# Design review: a minibinder against a bacterial GYD domain-containing protein

The surface that the binder covered on this bacterial GYD domain-containing protein consisted mainly of a helix, a strand and the loop between them. The helix began with acidic residues and continued with largely small or nonpolar ones. All structures and binding effects described here were predicted by computation, and none was measured.

Target sequence: MAHFLFQWTYTDRAIKAMLDKPQDRAGELRKAVEAFGGKVHQFFFSIGAYDGVAVLEFPDIESCAACNLTLAGAGANRTQLITLLLSPAEGHGAMQTASQTRTGYQPPVGYSWPSVG

Starting binder, 90 residues: GLRMRFRMLNLDLSPRDRATLEAKLRRIARAFPNGTIDVYYVLRDGVPTAILYIRDGDTYFKVELIIARDRNGNPFFPTMRVRLLDPRRR

Each design made one change to the reference, meaning the best design up to that point, and was compared with it. The first reference was the starting binder, which could not be placed reliably on the target.

## The binder's last strand and first helix

Changing Val82 to Gln, in the binder's last strand, rendered it less potent in predicted binding. Neither version had a dependable position on the target, so contacts could not explain the loss. Valine's branched side chain generally suits strands, and the longer, polar glutamine may have supported this one less well. Val82 stayed.

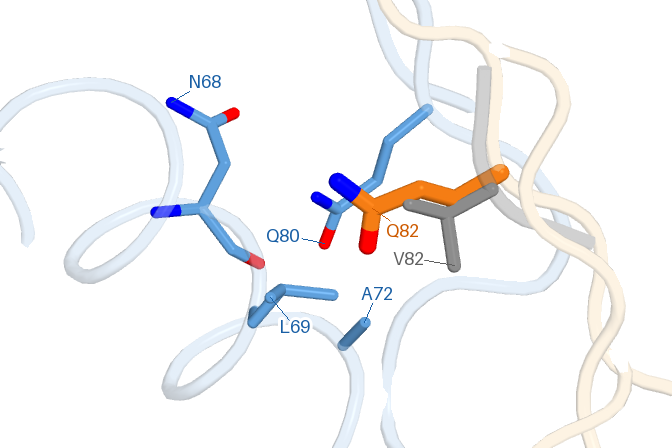
Val82 to Gln, with the old side chain in gray, the new one in orange, and target Asn68, Leu69, Ala72 and Gln80 in blue. Throughout, dashed lines are the polar contacts of just the one model drawn; the text counts only contacts that most of the models share.

With Arg27 changed to Lys in the binder's first helix, the target was predicted to be engaged about as well as by the reference. This design could be placed, and its lysine formed a salt bridge with target Asp60 and lay against Glu62. Both side chains offer a positive charge to this acidic patch, which may explain the tie. The change was not kept.

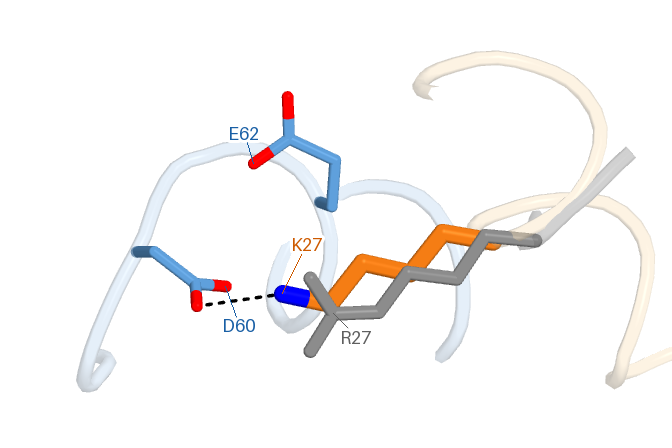
Arg27 to Lys, shown with target Asp60 and Glu62.

In silico, changing Thr79 to Ile in the binder's last strand lowered affinity for the target. The side chain kept its branching but lost its hydroxyl and grew more hydrophobic. Placement was uncertain before and after, leaving no contacts to account for the result, and Thr79 stayed.

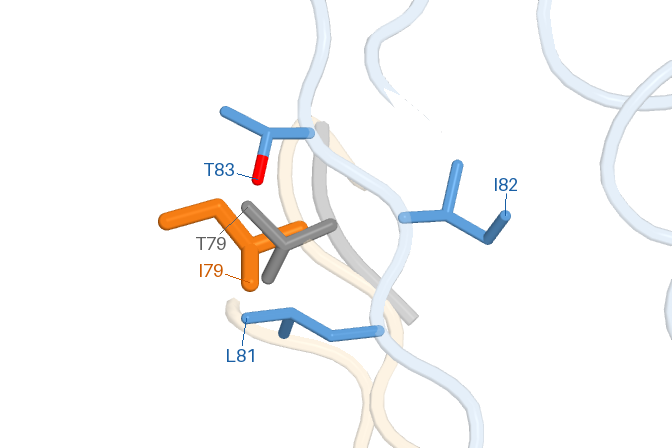
Thr79 to Ile, shown with target Leu81, Ile82 and Thr83.

## Along the target helix

Changing Phe61 to His, in the binder's fourth strand, left its predicted potency about the same. Whereas the reference had no settled placement, this design set the histidine against target Ala72, hydrogen-bonded to that residue's backbone. A polar group could therefore reach the end of the target helix, though without evident benefit. The reference was unchanged.

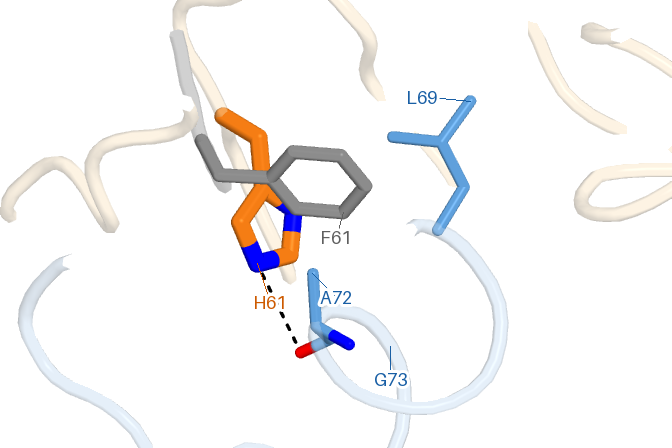
Phe61 to His, shown with target Leu69, Ala72 and Gly73.

With Thr59 changed to His in the same binder strand, the target was engaged about as well as by the reference in the model. The histidine, which reaches farther than threonine, made a hydrogen bond to the backbone of target Gly73. The threonine had no reliable contacts for comparison, and it was retained.

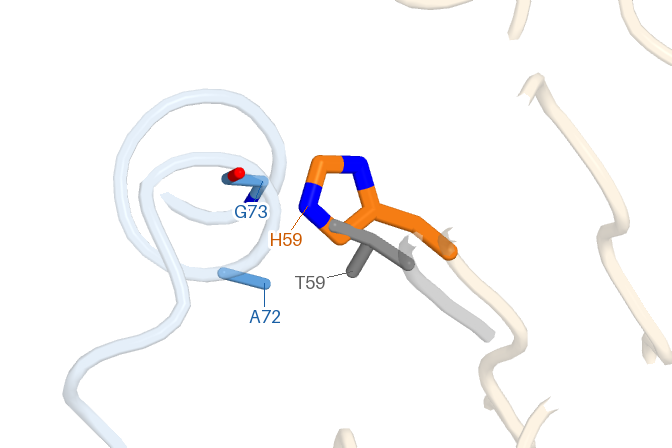
Thr59 to His, shown with target Ala72 and Gly73.

Changing Lys24 to Ala, in the binder's first helix, was expected to lower affinity. Neither version could be placed with confidence. The change removed a positive charge about one turn from binder position 27, so weaker attraction to the target's acidic patch was a plausible cause. Lys24 stayed.

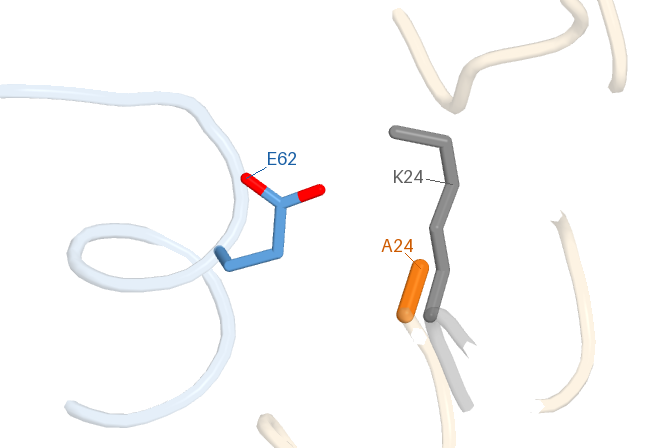
Lys24 to Ala, shown with target Glu62.

Changing Phe61 to Asn made the binder neither clearly more nor clearly less potent in the prediction. Like histidine, the asparagine rested on target Ala72 and hydrogen-bonded to its backbone. Two quite different polar side chains had thus made the same bond without outperforming the phenylalanine of the unplaced reference. The change was set aside.

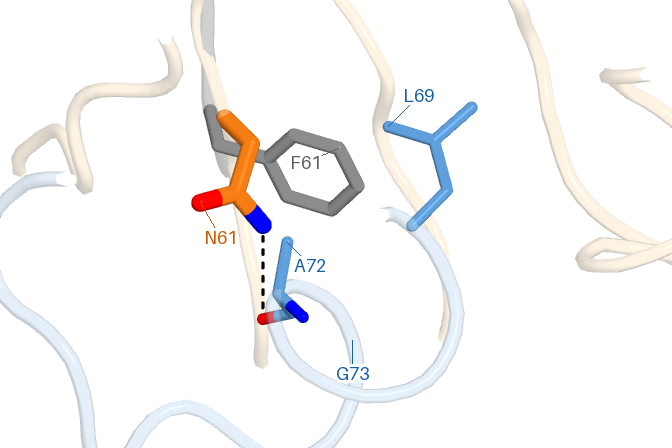
Phe61 to Asn, shown with target Leu69, Ala72 and Gly73.

With Ala31 changed to Pro, in the loop after the binder's first helix, the target was predicted to be engaged better than by the reference. The previously unplaced binder now had a defined position, with the proline against target Ala66. Proline restricts the backbone, and it may have steadied the loop while presenting a compact nonpolar ring to the small alanine. This design became the reference.

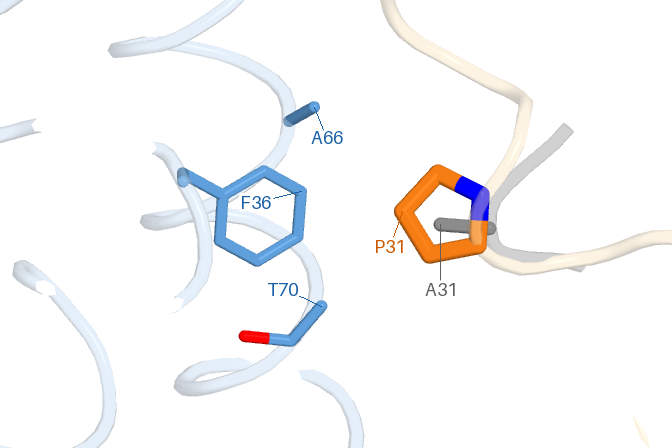
Ala31 to Pro, shown with target Phe36, Ala66 and Thr70.

In silico, changing the binder's Pro31 to Tyr lowered affinity. The contact with target Ala66 gave way to an uncertain placement of the whole binder. Since both the smaller alanine and the larger tyrosine fared worse than proline, its particular shape or rigidity probably mattered more than sheer surface area. Pro31 was carried forward.

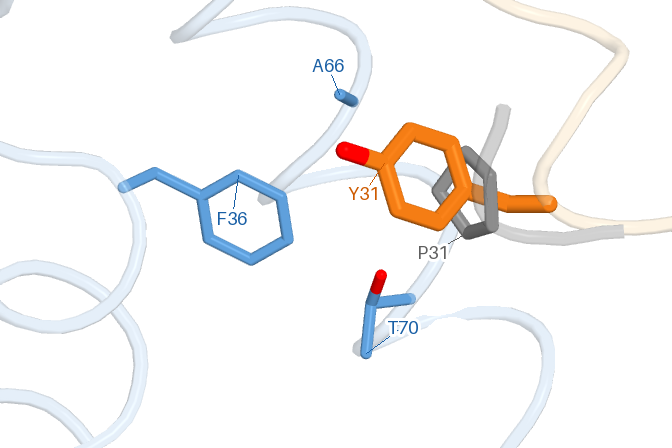
Pro31 to Tyr, shown with target Phe36, Ala66 and Thr70.

## The ends of the strand pairing

Changing Leu84 to Phe, in the binder's last strand, rendered it far less potent in predicted binding. The leucine had lain against target Arg78, and their backbones had shared a hydrogen bond of the kind that joins strands in a sheet. With phenylalanine, no reliable arrangement emerged. The larger, rigid ring may not have fitted where the backbones needed to meet, and Leu84 stayed.

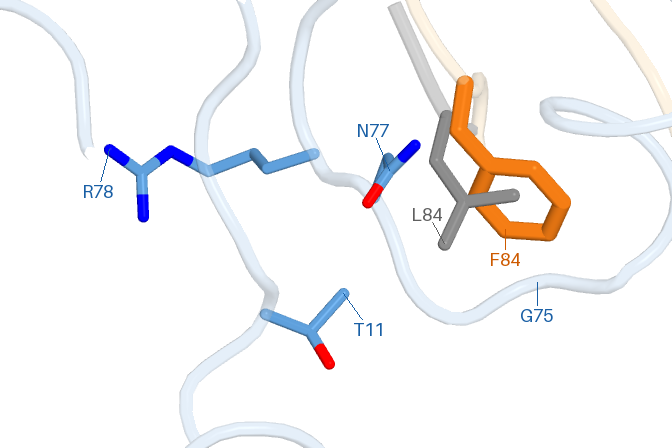
Leu84 to Phe, shown with target Thr11, Gly75, Asn77 and Arg78.

With Phe77 changed to Ile, in the binder loop leading into that strand, modelled engagement was worse than for the reference. The phenylalanine had only grazed target Ile61, yet its replacement left the binder's position uncertain. So light a contact hardly explained the loss, and the ring may instead have supported the binder's own structure. Phe77 was retained.

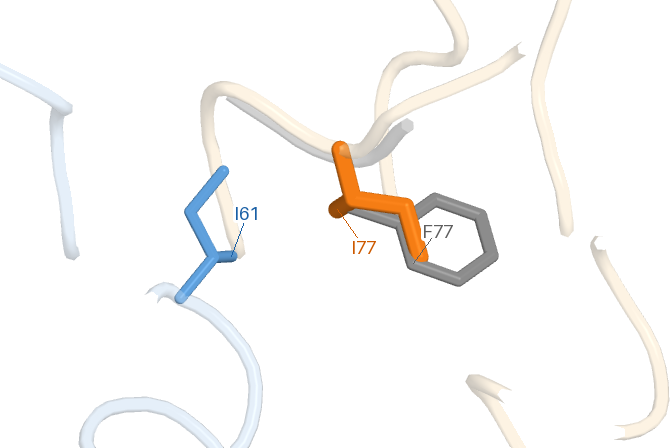
Phe77 to Ile, shown with target Ile61.

## The nonpolar face of the target helix

Changing the binder's Phe61 to Leu was expected to raise affinity by a wide margin. The phenylalanine had touched target Leu69 and Ala72, whereas the leucine touched only Ala72, and binder Ile54 also lost its contact with Leu69. In exchange, binder Thr59 gained a hydrogen bond to the backbone of target Gly73, binder Val82 reached target Leu69, and binder Leu84 met target Gly75. The smaller side chain seemed to let the surrounding sheet settle more favorably against the target. This design, carrying Pro31 and Leu61, became the reference.

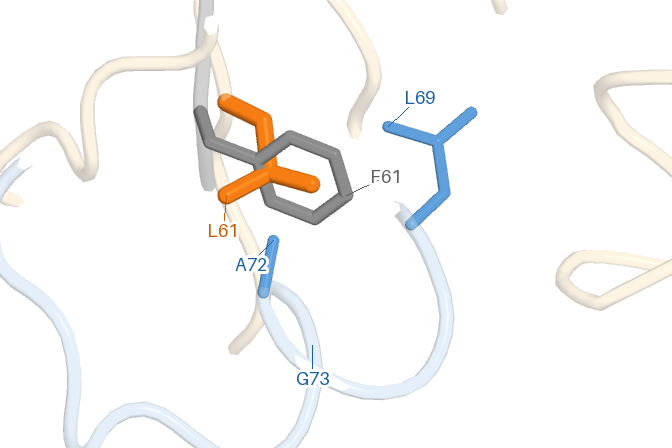
Phe61 to Leu, shown with target Leu69, Ala72 and Gly73.

Changing Leu61 to His made the binder far less potent in the prediction. The histidine kept the contact with target Ala72 and added a hydrogen bond to its backbone, but the contacts just gained by binder Thr59, Val82 and Leu84 all disappeared. Phenylalanine, histidine and asparagine had performed alike earlier, so neither hydrophobicity nor small size appeared sufficient alone. The position seemed to favor a side chain that was both compact and nonpolar, and Leu61 stayed.

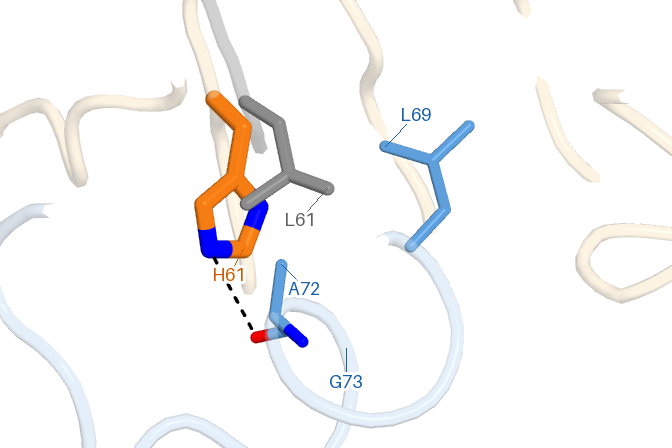
Leu61 to His, shown with target Leu69, Ala72 and Gly73.

With Met80 changed to Ile in the binder's last strand, the target was predicted to be engaged less well than by the reference. The methionine had spanned Ala65, Asn68 and Leu69 on the target helix and Ile82 on the target strand. Isoleucine still touched Ala65 and Ile82 and kept the backbone hydrogen bond to the latter, but no longer reached Asn68 or Leu69. Methionine's long, flexible chain probably filled this junction better, and it was retained.

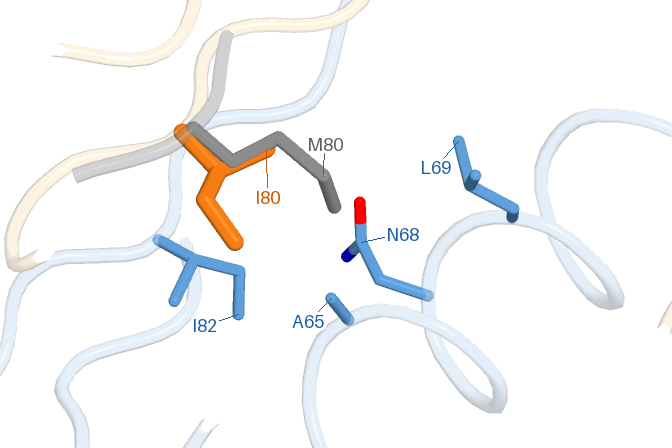
Met80 to Ile, shown with target Ala65, Asn68, Leu69 and Ile82.

## Arginines on the binder's strands

In silico, changing Arg44 to Glu in the binder's second strand did not appreciably alter affinity. Neither residue made a lasting contact with the target, which was probably why even a reversal of charge was tolerated. The reference kept Arg44.

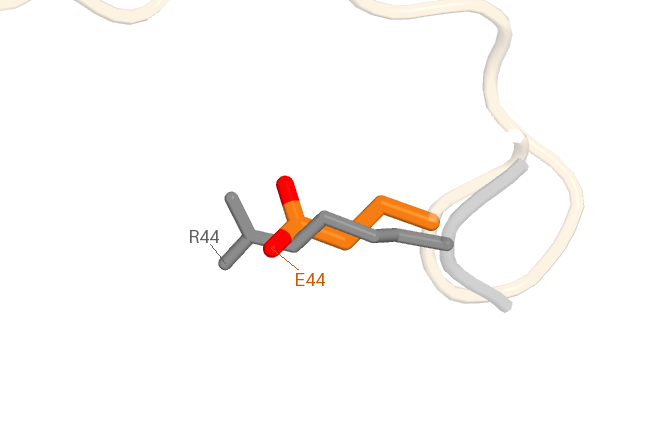
Arg44 to Glu, with no target residue near enough to be drawn.

Changing Arg81 to Met, in the last strand, left the binder about equally potent in the prediction. Both side chains lay against target Leu81. Arginine has a hydrocarbon stem that methionine can imitate, so the contact appeared not to depend on the charged tip. The change was not adopted.

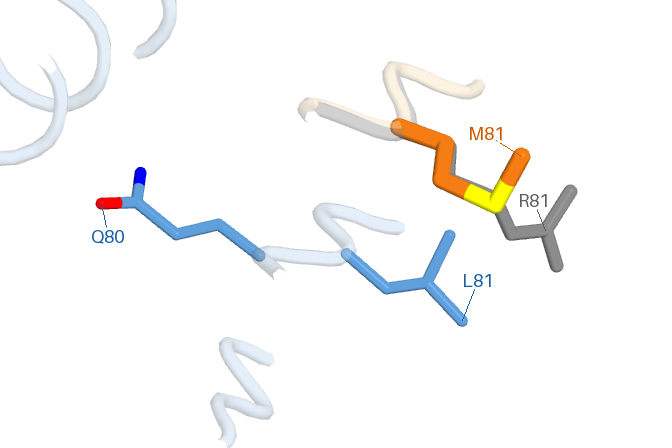
Arg81 to Met, shown with target Gln80 and Leu81.

With the binder's Arg81 changed to Pro, modelled engagement was far worse than for the reference. The proline still touched target Leu81, but binder Met80 lost its packing against target Ile82, while binder Ile54 regained contact with target Leu69. Proline lacks an amide hydrogen and fits poorly within a regular strand, so it may have distorted the segment that paired with the target. Arg81 stayed.

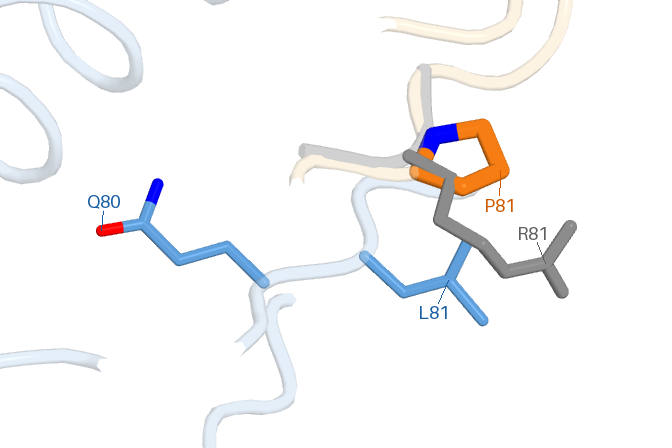
Arg81 to Pro, shown with target Gln80 and Leu81.

## The binder helix beside target Leu69

Changing Ala29 to Val, in the binder's first helix, was expected to raise affinity. The alanine had made no persistent contact, whereas the valine brushed target Leu69, and neighboring binder Ile28 ceased to touch that residue. This small exchange did not clearly explain the gain. A little extra nonpolar bulk may have improved the fit at the edge of the interface or within the binder. This design became the reference.

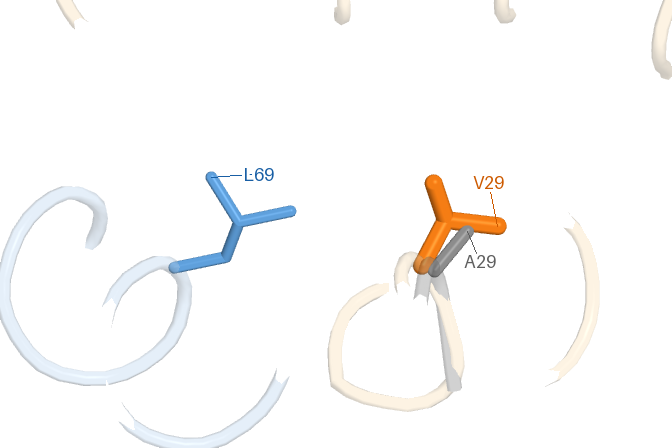
Ala29 to Val, shown with target Leu69.

Changing Val29 to Tyr rendered the binder far less potent in predicted binding. The light contact with target Leu69 disappeared, and the tyrosine found no stable partner on the target. Binder Val82 also lost its packing against target Leu69 and Gln80. The position apparently had room for more than alanine, but a large aromatic ring may have disturbed the way the helix and sheet sat together. Val29 stayed.

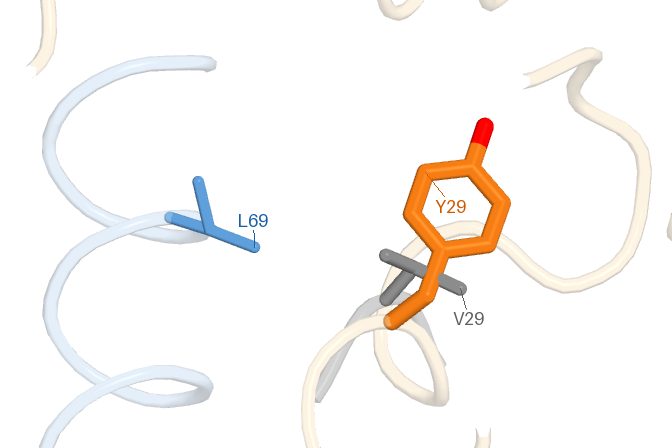
Val29 to Tyr, shown with target Leu69.

## The whole interface

The best design overall combined Ala29 to Val, Ala31 to Pro and Phe61 to Leu. It was predicted to bind far better than the starting binder, and its interface was modelled with confidence.

Final binder: GLRMRFRMLNLDLSPRDRATLEAKLRRIVRPFPNGTIDVYYVLRDGVPTAILYIRDGDTYLKVELIIARDRNGNPFFPTMRVRLLDPRRR

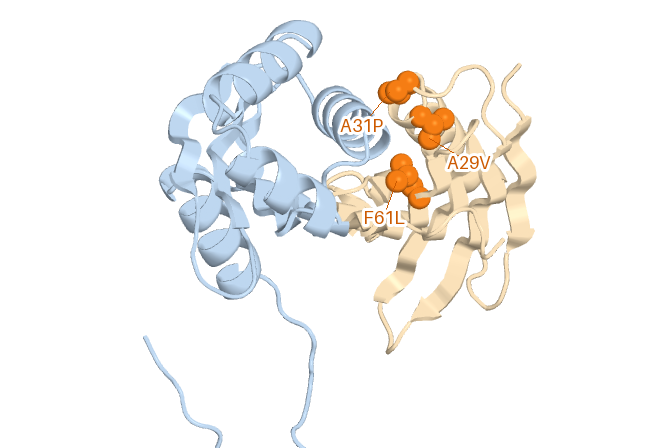
The final complex, with the target in pale blue, the binder in pale orange, and the side chains that differ from the start as orange spheres.

The predictions favored a binder that paired a strand with the target's strand while covering the adjacent helix. Binder Pro78, Met80, Val82 and Leu84 made backbone hydrogen bonds with target Leu84, Ile82, Gln80 and Arg78, respectively. Along this stretch of the binder, the preferred side chains were threonine at 79, a long and flexible methionine at 80, valine at 82 and leucine at 84. Position 81 accepted either arginine or methionine.

Against the target helix, the predictions favored compact nonpolar binder residues: leucine at 61 beside target Ala72, proline at 31 beside target Ala66, and valine at 29 near target Leu69. Binder Ile28, Arg30, Phe32 and Phe76 added to this covering, although they were never varied. At the acidic end, positive charge appeared suitable, with binder Lys24 forming a salt bridge to target Glu62 and binder Arg27 to both Asp60 and Glu62.

The predictions argued against aromatic rings at binder positions 29, 31, 61 and 84, and against trading the leucine at 61 for a polar group merely to gain a hydrogen bond. They also disfavored proline at 81, glutamine at 82, alanine at 24, and isoleucine at 77, 79 or 80. Overall, they favored an undistorted pairing strand, positive charge beside the acidic patch, and nonpolar side chains sized to let their neighbors reach the target too.